Client: The target is a thioredoxin family protein from Thermoproteota, possibly a single domain of it. The site is mostly loops, with some helix, and the binder is a nanobody.

Target sequence: MARAIKLVLVTAKHLPQHRYFEKLAKELSSKLGVDLEIREEDYEFLSNYGQKDEFGMAWAPQLFVVLEDGSVKIVLSQLPIDATTLKIDLEKAKAEALENLKKLGVSIAE

Starting nanobody: QVQLVETGGGLVQPGGSLRLSCTASGFTFSLFRMTWYRQAPGKQRELVAVIDTVGDRTNYTDSVRGRFTISRDNTKNMVYLQMNSLKPEDTAVYYCNVPNYTSWGQGTQVTVSS

The predicted pose of the binder on its target:
């Protein structure tokens, strides 16, 4: 069992995916009953905790959860896309984020 | 329909320059990071360069760093690769792509002849 302390969204308003991640992060913050912290262009945080590309570079936006034990875990690093059409699926994004939280042992209110 | 069309390849002498272009259509181009890959005869396709969604952050494989520059123009749905100080080992077919996209364009041939 793992208790979530807060969500952290590393992003920037000029990024095209910002609005999608912000909407999702706010919905999850409400559903988990935890605060949402938004870090503007915090690439050090991304380098420490984020998913990275083939060059070892982290990208934004990415969404994280901070757990009671002080660990920081990825909740969502990419918006799910159809790999043949490149269309974004926001409902699948929410489902993946919730599934990742469940895998971390985070209780989710219904 | 997603399409990625590479142009700008050709035959060039060592030390020369070429500028590759990639025209994207059928998807919301500005939402995605873009990459250039290349494939030399008898070799596996290798990552050359990456650019973030807005063009602020880029990275390169070591063998091209300082010689190649990736850029993009989101108003034209274009990504570019400026290739300077070309070497025979840069000879390859060059492809642009979106990370995790499952299809490839025809690419554009770059040949650097001694």
């Amino acid at each position: 069992m793992a208790r979530a302390i807060k969500l952290v969204l590393v992003t920037a308003k000029h990024l095209p995916q910002h609005r999608y991640f912000e909407k999702l992060a706010k919905e999850l913050s409400s559903k988990l009953g935890v605060d949402l912290e938004i870090r503007e262009e915090d690439y050090e945080f991304l380098s420490n905790y984020g998913q990275k590309d083939e060059f070892g570079m982290a990208w934004a936006p990415q969404l994280f959860v901070v757990l009671e034990d002080g660990s920081v875990k990825i909740v969502l690093s990419q918006l799910p896309i159809d790999a043949t059409t490149l269309k974004i699926d926001l409902e699948k994004a929410k489902a993946e984020a919730l599934e990742n939280l469940k895998k971390l042992g985070v209780s989710i209110a219904e | 329909q997603v399409q990625l069309v590479e142009t700008g390849g050709g035959l060039v002498q060592p030390g020369g320059s070429l500028r590759l272009s990639c025209t994207a259509s059928g998807f919301t181009f500005s939402l995605f990071r873009m990459t250039w890959y290349r494939q030399a005869p008898g070799k596996q396709r290798e990552l050359v360069a990456v650019i973030d969604t807005v063009g602020d952050r880029t990275n390169y494989t070591d063998s091209v760093r300082g010689r190649f520059t990736i850029s993009r123009d989101n108003t034209k749905n274009m990504v570019y690769l400026q290739m300077n100080s070309l070497k025979p080992e840069d000879t390859a077919v060059y492809y642009c792509n979106v990370p995790n996209y499952t299809s490839w364009g025809q690419g554009t041939q770059v040949t650097v002849s001694s």

Consultant: Numbering runs sequentially along each chain, not by an antibody scheme. All structures and binding outcomes here are predictions, with no measured affinities behind them.

Client: The first candidate is D52N+Y101S. The binder's Asp52 has no steady contact, while Tyr101 in CDR3 rests on target Ala83, Thr84 and Leu86. Tell me what this does to affinity.

Consultant: Raises it, as predicted, making this the current lead. Asn52 stays unengaged and Ser101 keeps only target Leu86. The binder's Ser103 gains a hydrogen bond to the target's Thr84 backbone, and Phe32 reaches target Ile88. Losing the bulky ring may let CDR3 settle, though neither mutation is tested alone.

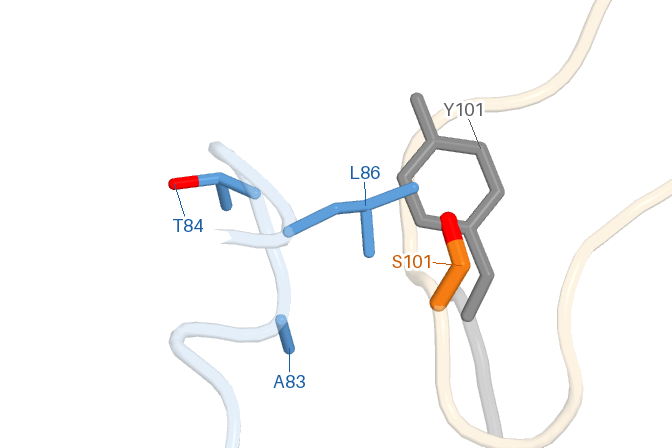
Y101S beside target Ala83, Thr84 and Leu86, with the old side chain gray, the new one orange and target residues blue. Only one of the repeated predictions is pictured each time, with dashes for its possible hydrogen bonds; only those that persist from model to model count as bonds in the text.

Client: Explain what N59R+V98A+S101T does. Asn59 in CDR2 lies against target Phe55 and Met57; Val98 and Ser101 meet target Leu86.

Consultant: It greatly impairs predicted binding. Arg59 keeps both partners, but Ala98 and Thr101 lose theirs, and the binder's Phe32 leaves target Leu86 and Ile88. Despite small gains elsewhere, uncovering that hydrophobic patch is probably costly.

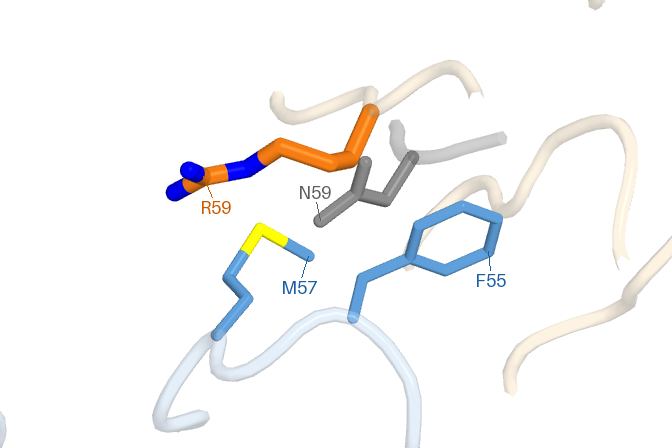
N59R beside target Phe55 and Met57.

Client: What is your best estimate for S30D+L31N in CDR1? Ser30 grazes target Pro16; Leu31 sits against it, its backbone hydrogen-bonding to target Gln17.

Consultant: Binding weakens, by this estimate. Asp30 remains peripheral. Asn31 keeps the backbone bond but trades target Pro16 for Ile88. A polar amide likely covers the proline ring less well than leucine.

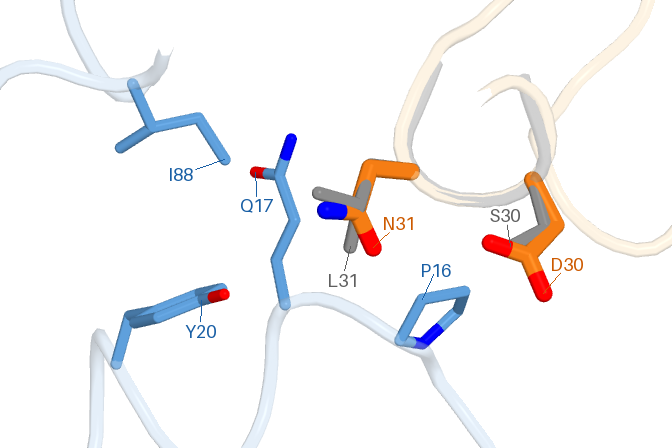
S30D and L31N near target Pro16, Gln17, Tyr20 and Ile88.

Client: Up, down or flat after S30A, at that same serine by target Pro16?

Consultant: About flat in the prediction, so the current lead stays. Alanine also just brushes the proline, suggesting the hydroxyl matters little. The binder's Thr61 loses target Phe55, for no evident reason.

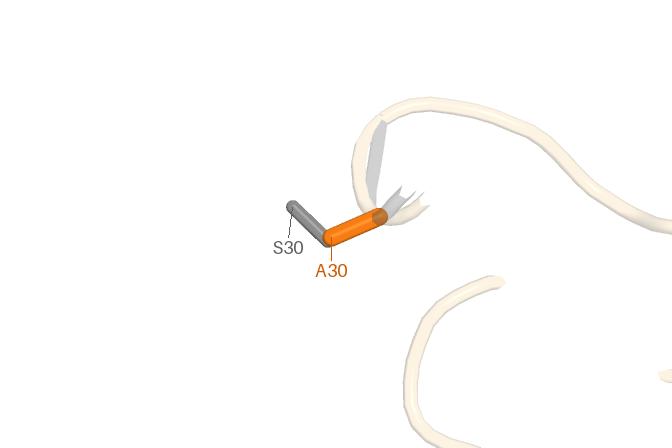
S30A, with no target residue close enough to draw.

Client: Say whether T53G+N100L+S103M hurts or helps. Thr53 contacts target Pro16, Asn100 skims target Gln78 and Ala83, and Ser103 bonds to the target's Thr84 backbone.

Consultant: Hurts badly, by prediction, and no reliable complex emerges. Glycine removes a packing side chain and methionine lacks serine's hydroxyl, but the blame can't be divided.

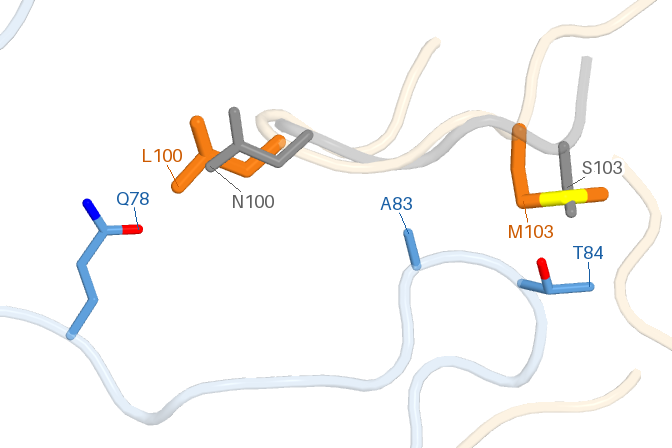
S103M and N100L near target Gln78, Ala83 and Thr84.

Client: Would D56E hurt how the binder sticks? Asp56 in CDR2 sits near the target's similarly charged Glu41.

Consultant: No, it should help, and it becomes the current lead. Glu56 lies against target His14 and hydrogen-bonds to it. Glu41 is still close, so the benefit probably comes from longer reach.

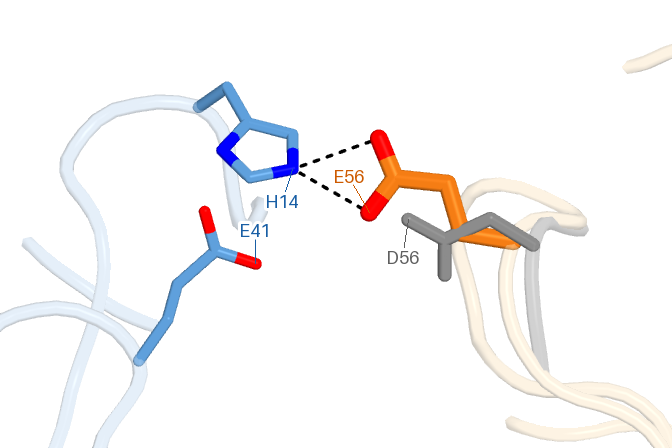
D56E with target His14 and Glu41.

Client: Tell me what E56D+N100L does to affinity. Glu56 holds target His14, and Asn100 is at the fringe of target Gln78 and Ala83.

Consultant: Lowers it, as modelled. Asp56 hardly reaches the histidine, and Leu100 adds no real contact. Undoing the previous gain could be explanation enough.

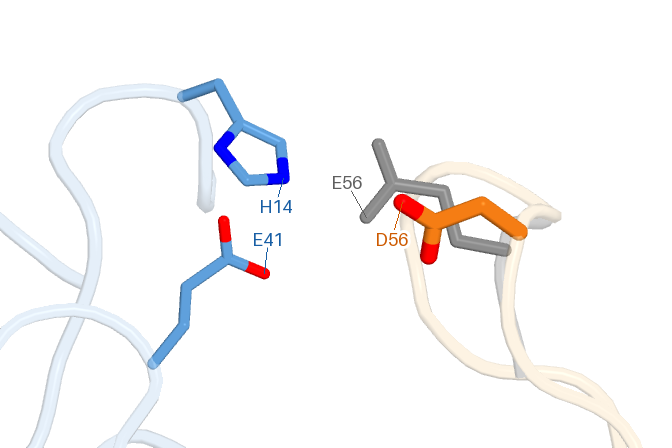
E56D with target His14 and Glu41.

Client: Explain the effect of P99G, where the CDR3 proline only brushes target Ile81.

Consultant: It impairs computed binding. Gly99 has no steady partner, and the binder's Ser103 loses its bond to target Thr84. Proline's rigidity likely holds the loop in shape.

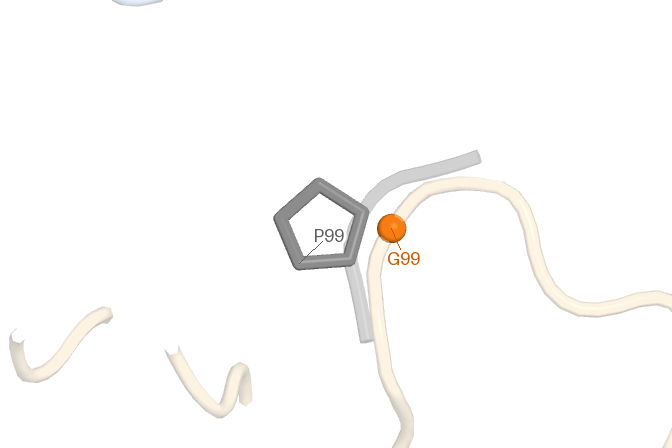
P99G, with no target residue near enough to show.

Client: Could you estimate T53L+N100W+T102N? Thr53 meets target Pro16, Asn100 skims target Gln78 and Ala83, and Thr102 bonds to that alanine's backbone through both its own backbone and its hydroxyl.

Consultant: Binding weakens sharply, by this estimate, and the docking becomes uncertain. Larger side chains may crowd the interface, but no contacts are dependable enough to confirm that.

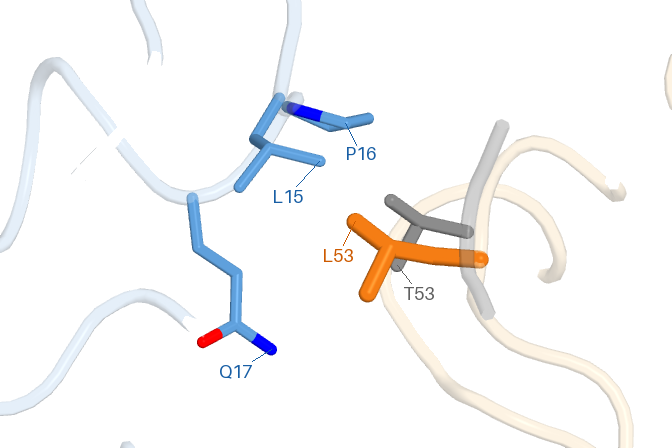
T53L near target Leu15, Pro16 and Gln17.

Client: Up, down or flat after F32P+T102F? Phe32 in CDR1 covers target Ile81, Leu86 and Ile88, and Thr102 bonds to target Ala83.

Consultant: Far down in the prediction, with no trustworthy pose. Losing the aromatic cover and the hydroxyl could both matter, and proline may distort CDR1.

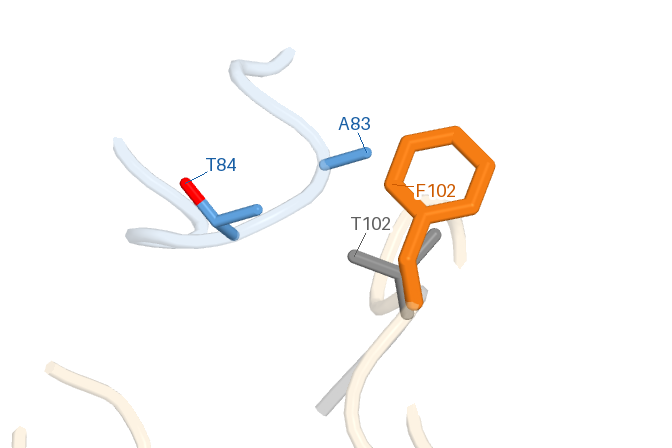
T102F by target Ala83 and Thr84, with the variant laid onto the earlier design's pose.

Client: Say whether S30K+T53Q+V54Y hurts or helps. Ser30 grazes target Pro16, Thr53 rests on it, and Val54 nestles against target His14, Leu15 and Pro16.

Consultant: It is expected to hurt greatly, and the binder's placement is unresolved. Every replacement is larger, so this snug region may lack room.

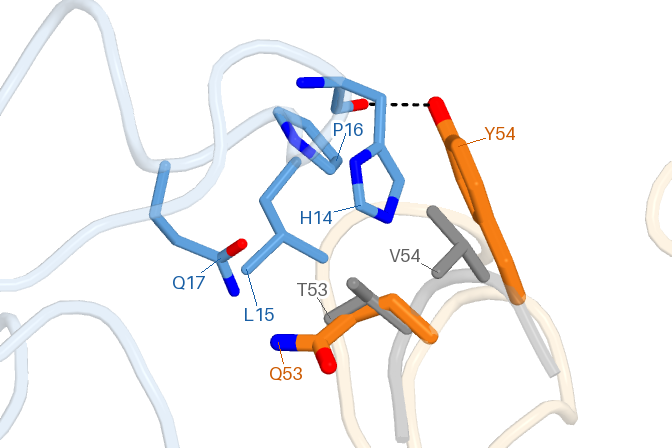
V54Y and T53Q near target His14, Leu15, Pro16 and Gln17.

Client: Would R33I+V50H+T102Y hurt? Arg33 lies on target Trp59, Val50 on target Phe55, and Thr102 bonds to target Ala83.

Consultant: Yes, it's predicted to hurt. His50 keeps target Phe55 and adds a hydrogen bond to target Asp53. But Ile33 loses the tryptophan, and Tyr102 retains the backbone bond without the side-chain one. Those losses seem to outweigh the gain.

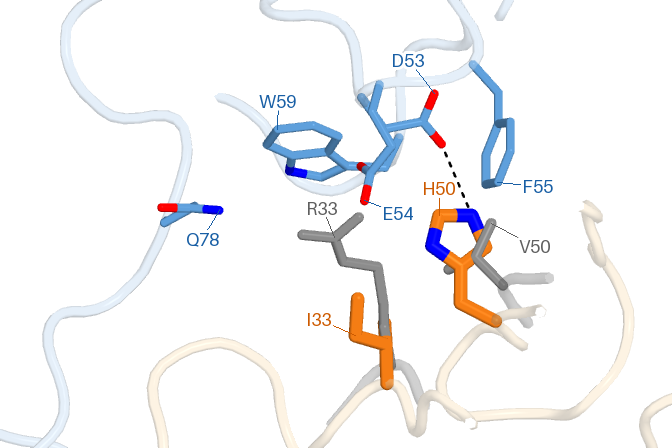
V50H and R33I near target Asp53, Glu54, Phe55, Trp59 and Gln78.

Client: Tell me what R57G does to affinity. This CDR2 arginine leans on target Tyr43.

Consultant: Lowers it greatly, as computed. Gly57 makes no steady contact, and the binder's Asn59 loses target Met57. The long side chain probably both covers the tyrosine and supports its own loop.

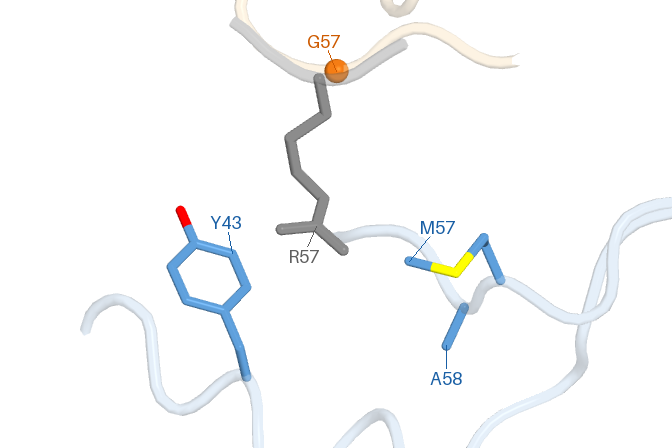
R57G near target Tyr43, Met57 and Ala58.

Client: Explain what V98L+N100I does. Val98 touches target Leu86, while Asn100 hovers by target Gln78 and Ala83.

Consultant: It impairs modelled binding. Ile100 stays marginal. Leu98 loses target Leu86, as do the binder's Phe27 and Phe32. With the earlier alanine, this suggests valine's size suits the cluster, though neither change is isolated.

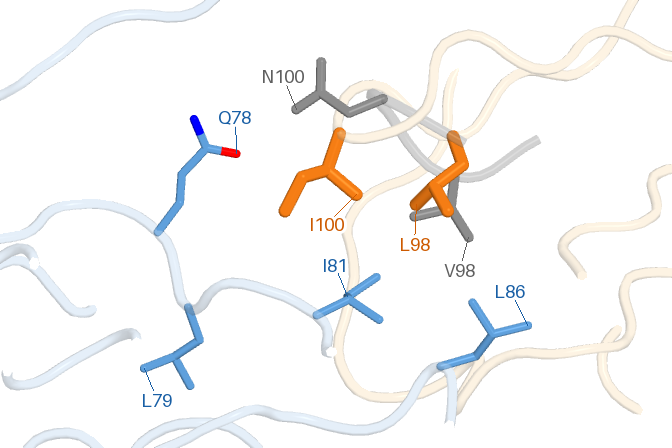
N100I and V98L near target Gln78, Leu79, Ile81 and Leu86.

Client: Your best estimate for F32W+V54I+T102N? Phe32 covers target Ile81, Leu86 and Ile88, Val54 meets target His14 through Pro16, and Thr102 bonds to target Ala83.

Consultant: Much weaker, by this estimate. Ile54 keeps its partners, but Trp32 misses target Leu86 and Asn102 lacks the side-chain bond. The binder's Glu56 and Ser103 lose their hydrogen bonds too. A new one from Asn100 to target Gln78 apparently can't compensate.

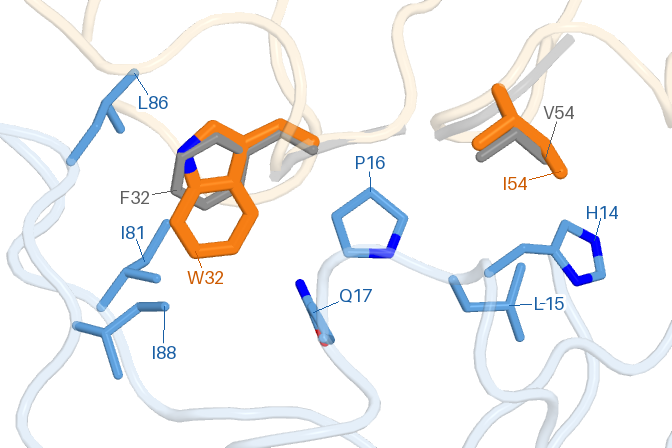
F32W and V54I near target His14 through Gln17, Ile81, Leu86 and Ile88.

Client: Up, down or flat after F32L+T102F, replacing that same phenylalanine and threonine?

Consultant: Far down, as predicted. Leu32 scarcely reaches the hydrophobic patch, and Phe102 has no hydroxyl for target Ala83. The binder's Thr53 gains a bond to target Gln17 while Leu31 loses its own, and Val54 leaves target Pro16. Leucine may be too small to seat the binder properly.

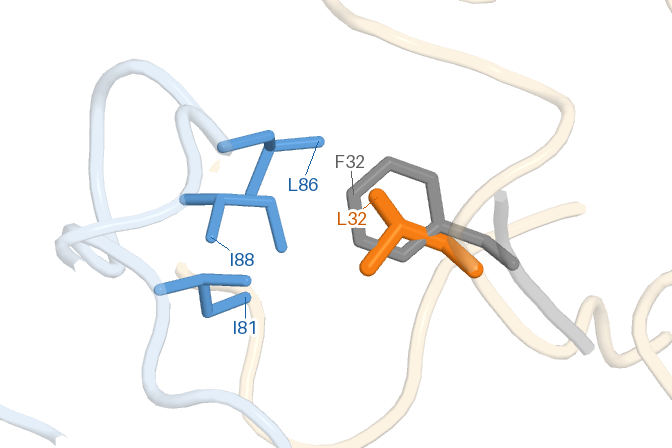
F32L with target Ile81, Leu86 and Ile88.

Client: Say whether G26N+N59S+N100G hurts or helps. Gly26 grazes target Thr85, Asn59 lies against target Phe55 and Met57, and Asn100 skims target Gln78 and Ala83.

Consultant: Helps, by prediction, and it becomes the current lead. Ser59 keeps both partners and adds a hydrogen bond to target Asp53, while Asn26 and Gly100 remain peripheral. That bond is a plausible cause, but the mutations aren't separated.

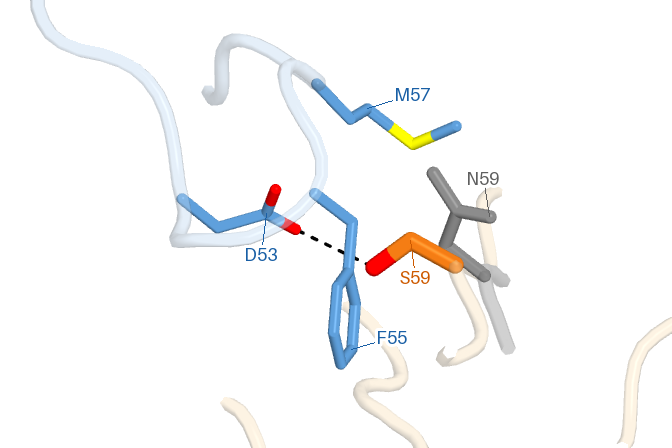
N59S with target Asp53, Phe55 and Met57.

Client: Which design is best overall?

Consultant: That one, carrying G26N+D52N+D56E+N59S+N100G+Y101S. Its predicted binding is far better than the start's, and its interface is modelled with confidence.

Final nanobody: QVQLVETGGGLVQPGGSLRLSCTASNFTFSLFRMTWYRQAPGKQRELVAVINTVGERTSYTDSVRGRFTISRDNTKNMVYLQMNSLKPEDTAVYYCNVPGSTSWGQGTQVTVSS

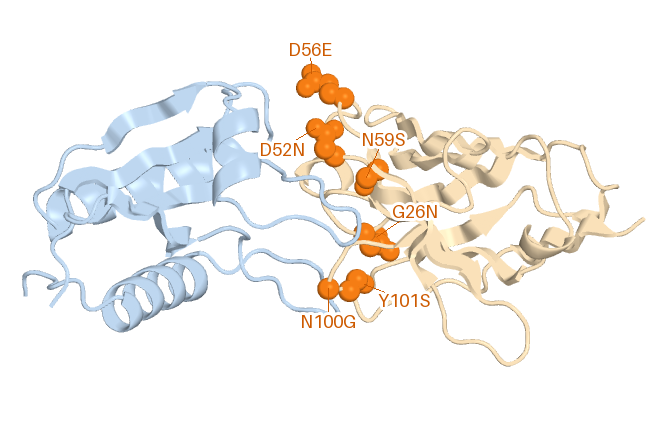
The final complex, target pale blue and binder pale orange, with side chains that differ from the start as orange spheres.

Client: So what does this target want?

Consultant: The predictions favor close hydrophobic cover of target Ile81, Leu86 and Ile88 by the binder's Phe32, with Phe27 and Val98 helping at Leu86. They favor the hydroxyls of Thr102 and Ser103 facing the target's Ala83 and Thr84 backbone, with rigid Pro99 and small residues at 100 and 101 shaping CDR3.

Around target Pro16, they favor the binder's Leu31 and compact Thr53 and Val54, with Glu56 long enough to reach target His14. They also favor Arg57 on target Tyr43, Arg33 on target Trp59, and Ser59 between target Asp53, Phe55 and Met57.

Avoid glycine at binder positions 57 and 99, each predicted to hurt on its own. Resizing 32, 53 or 98, replacing Thr102 and adding bulk at 100 also look unfavorable, though that evidence comes only from combined mutations.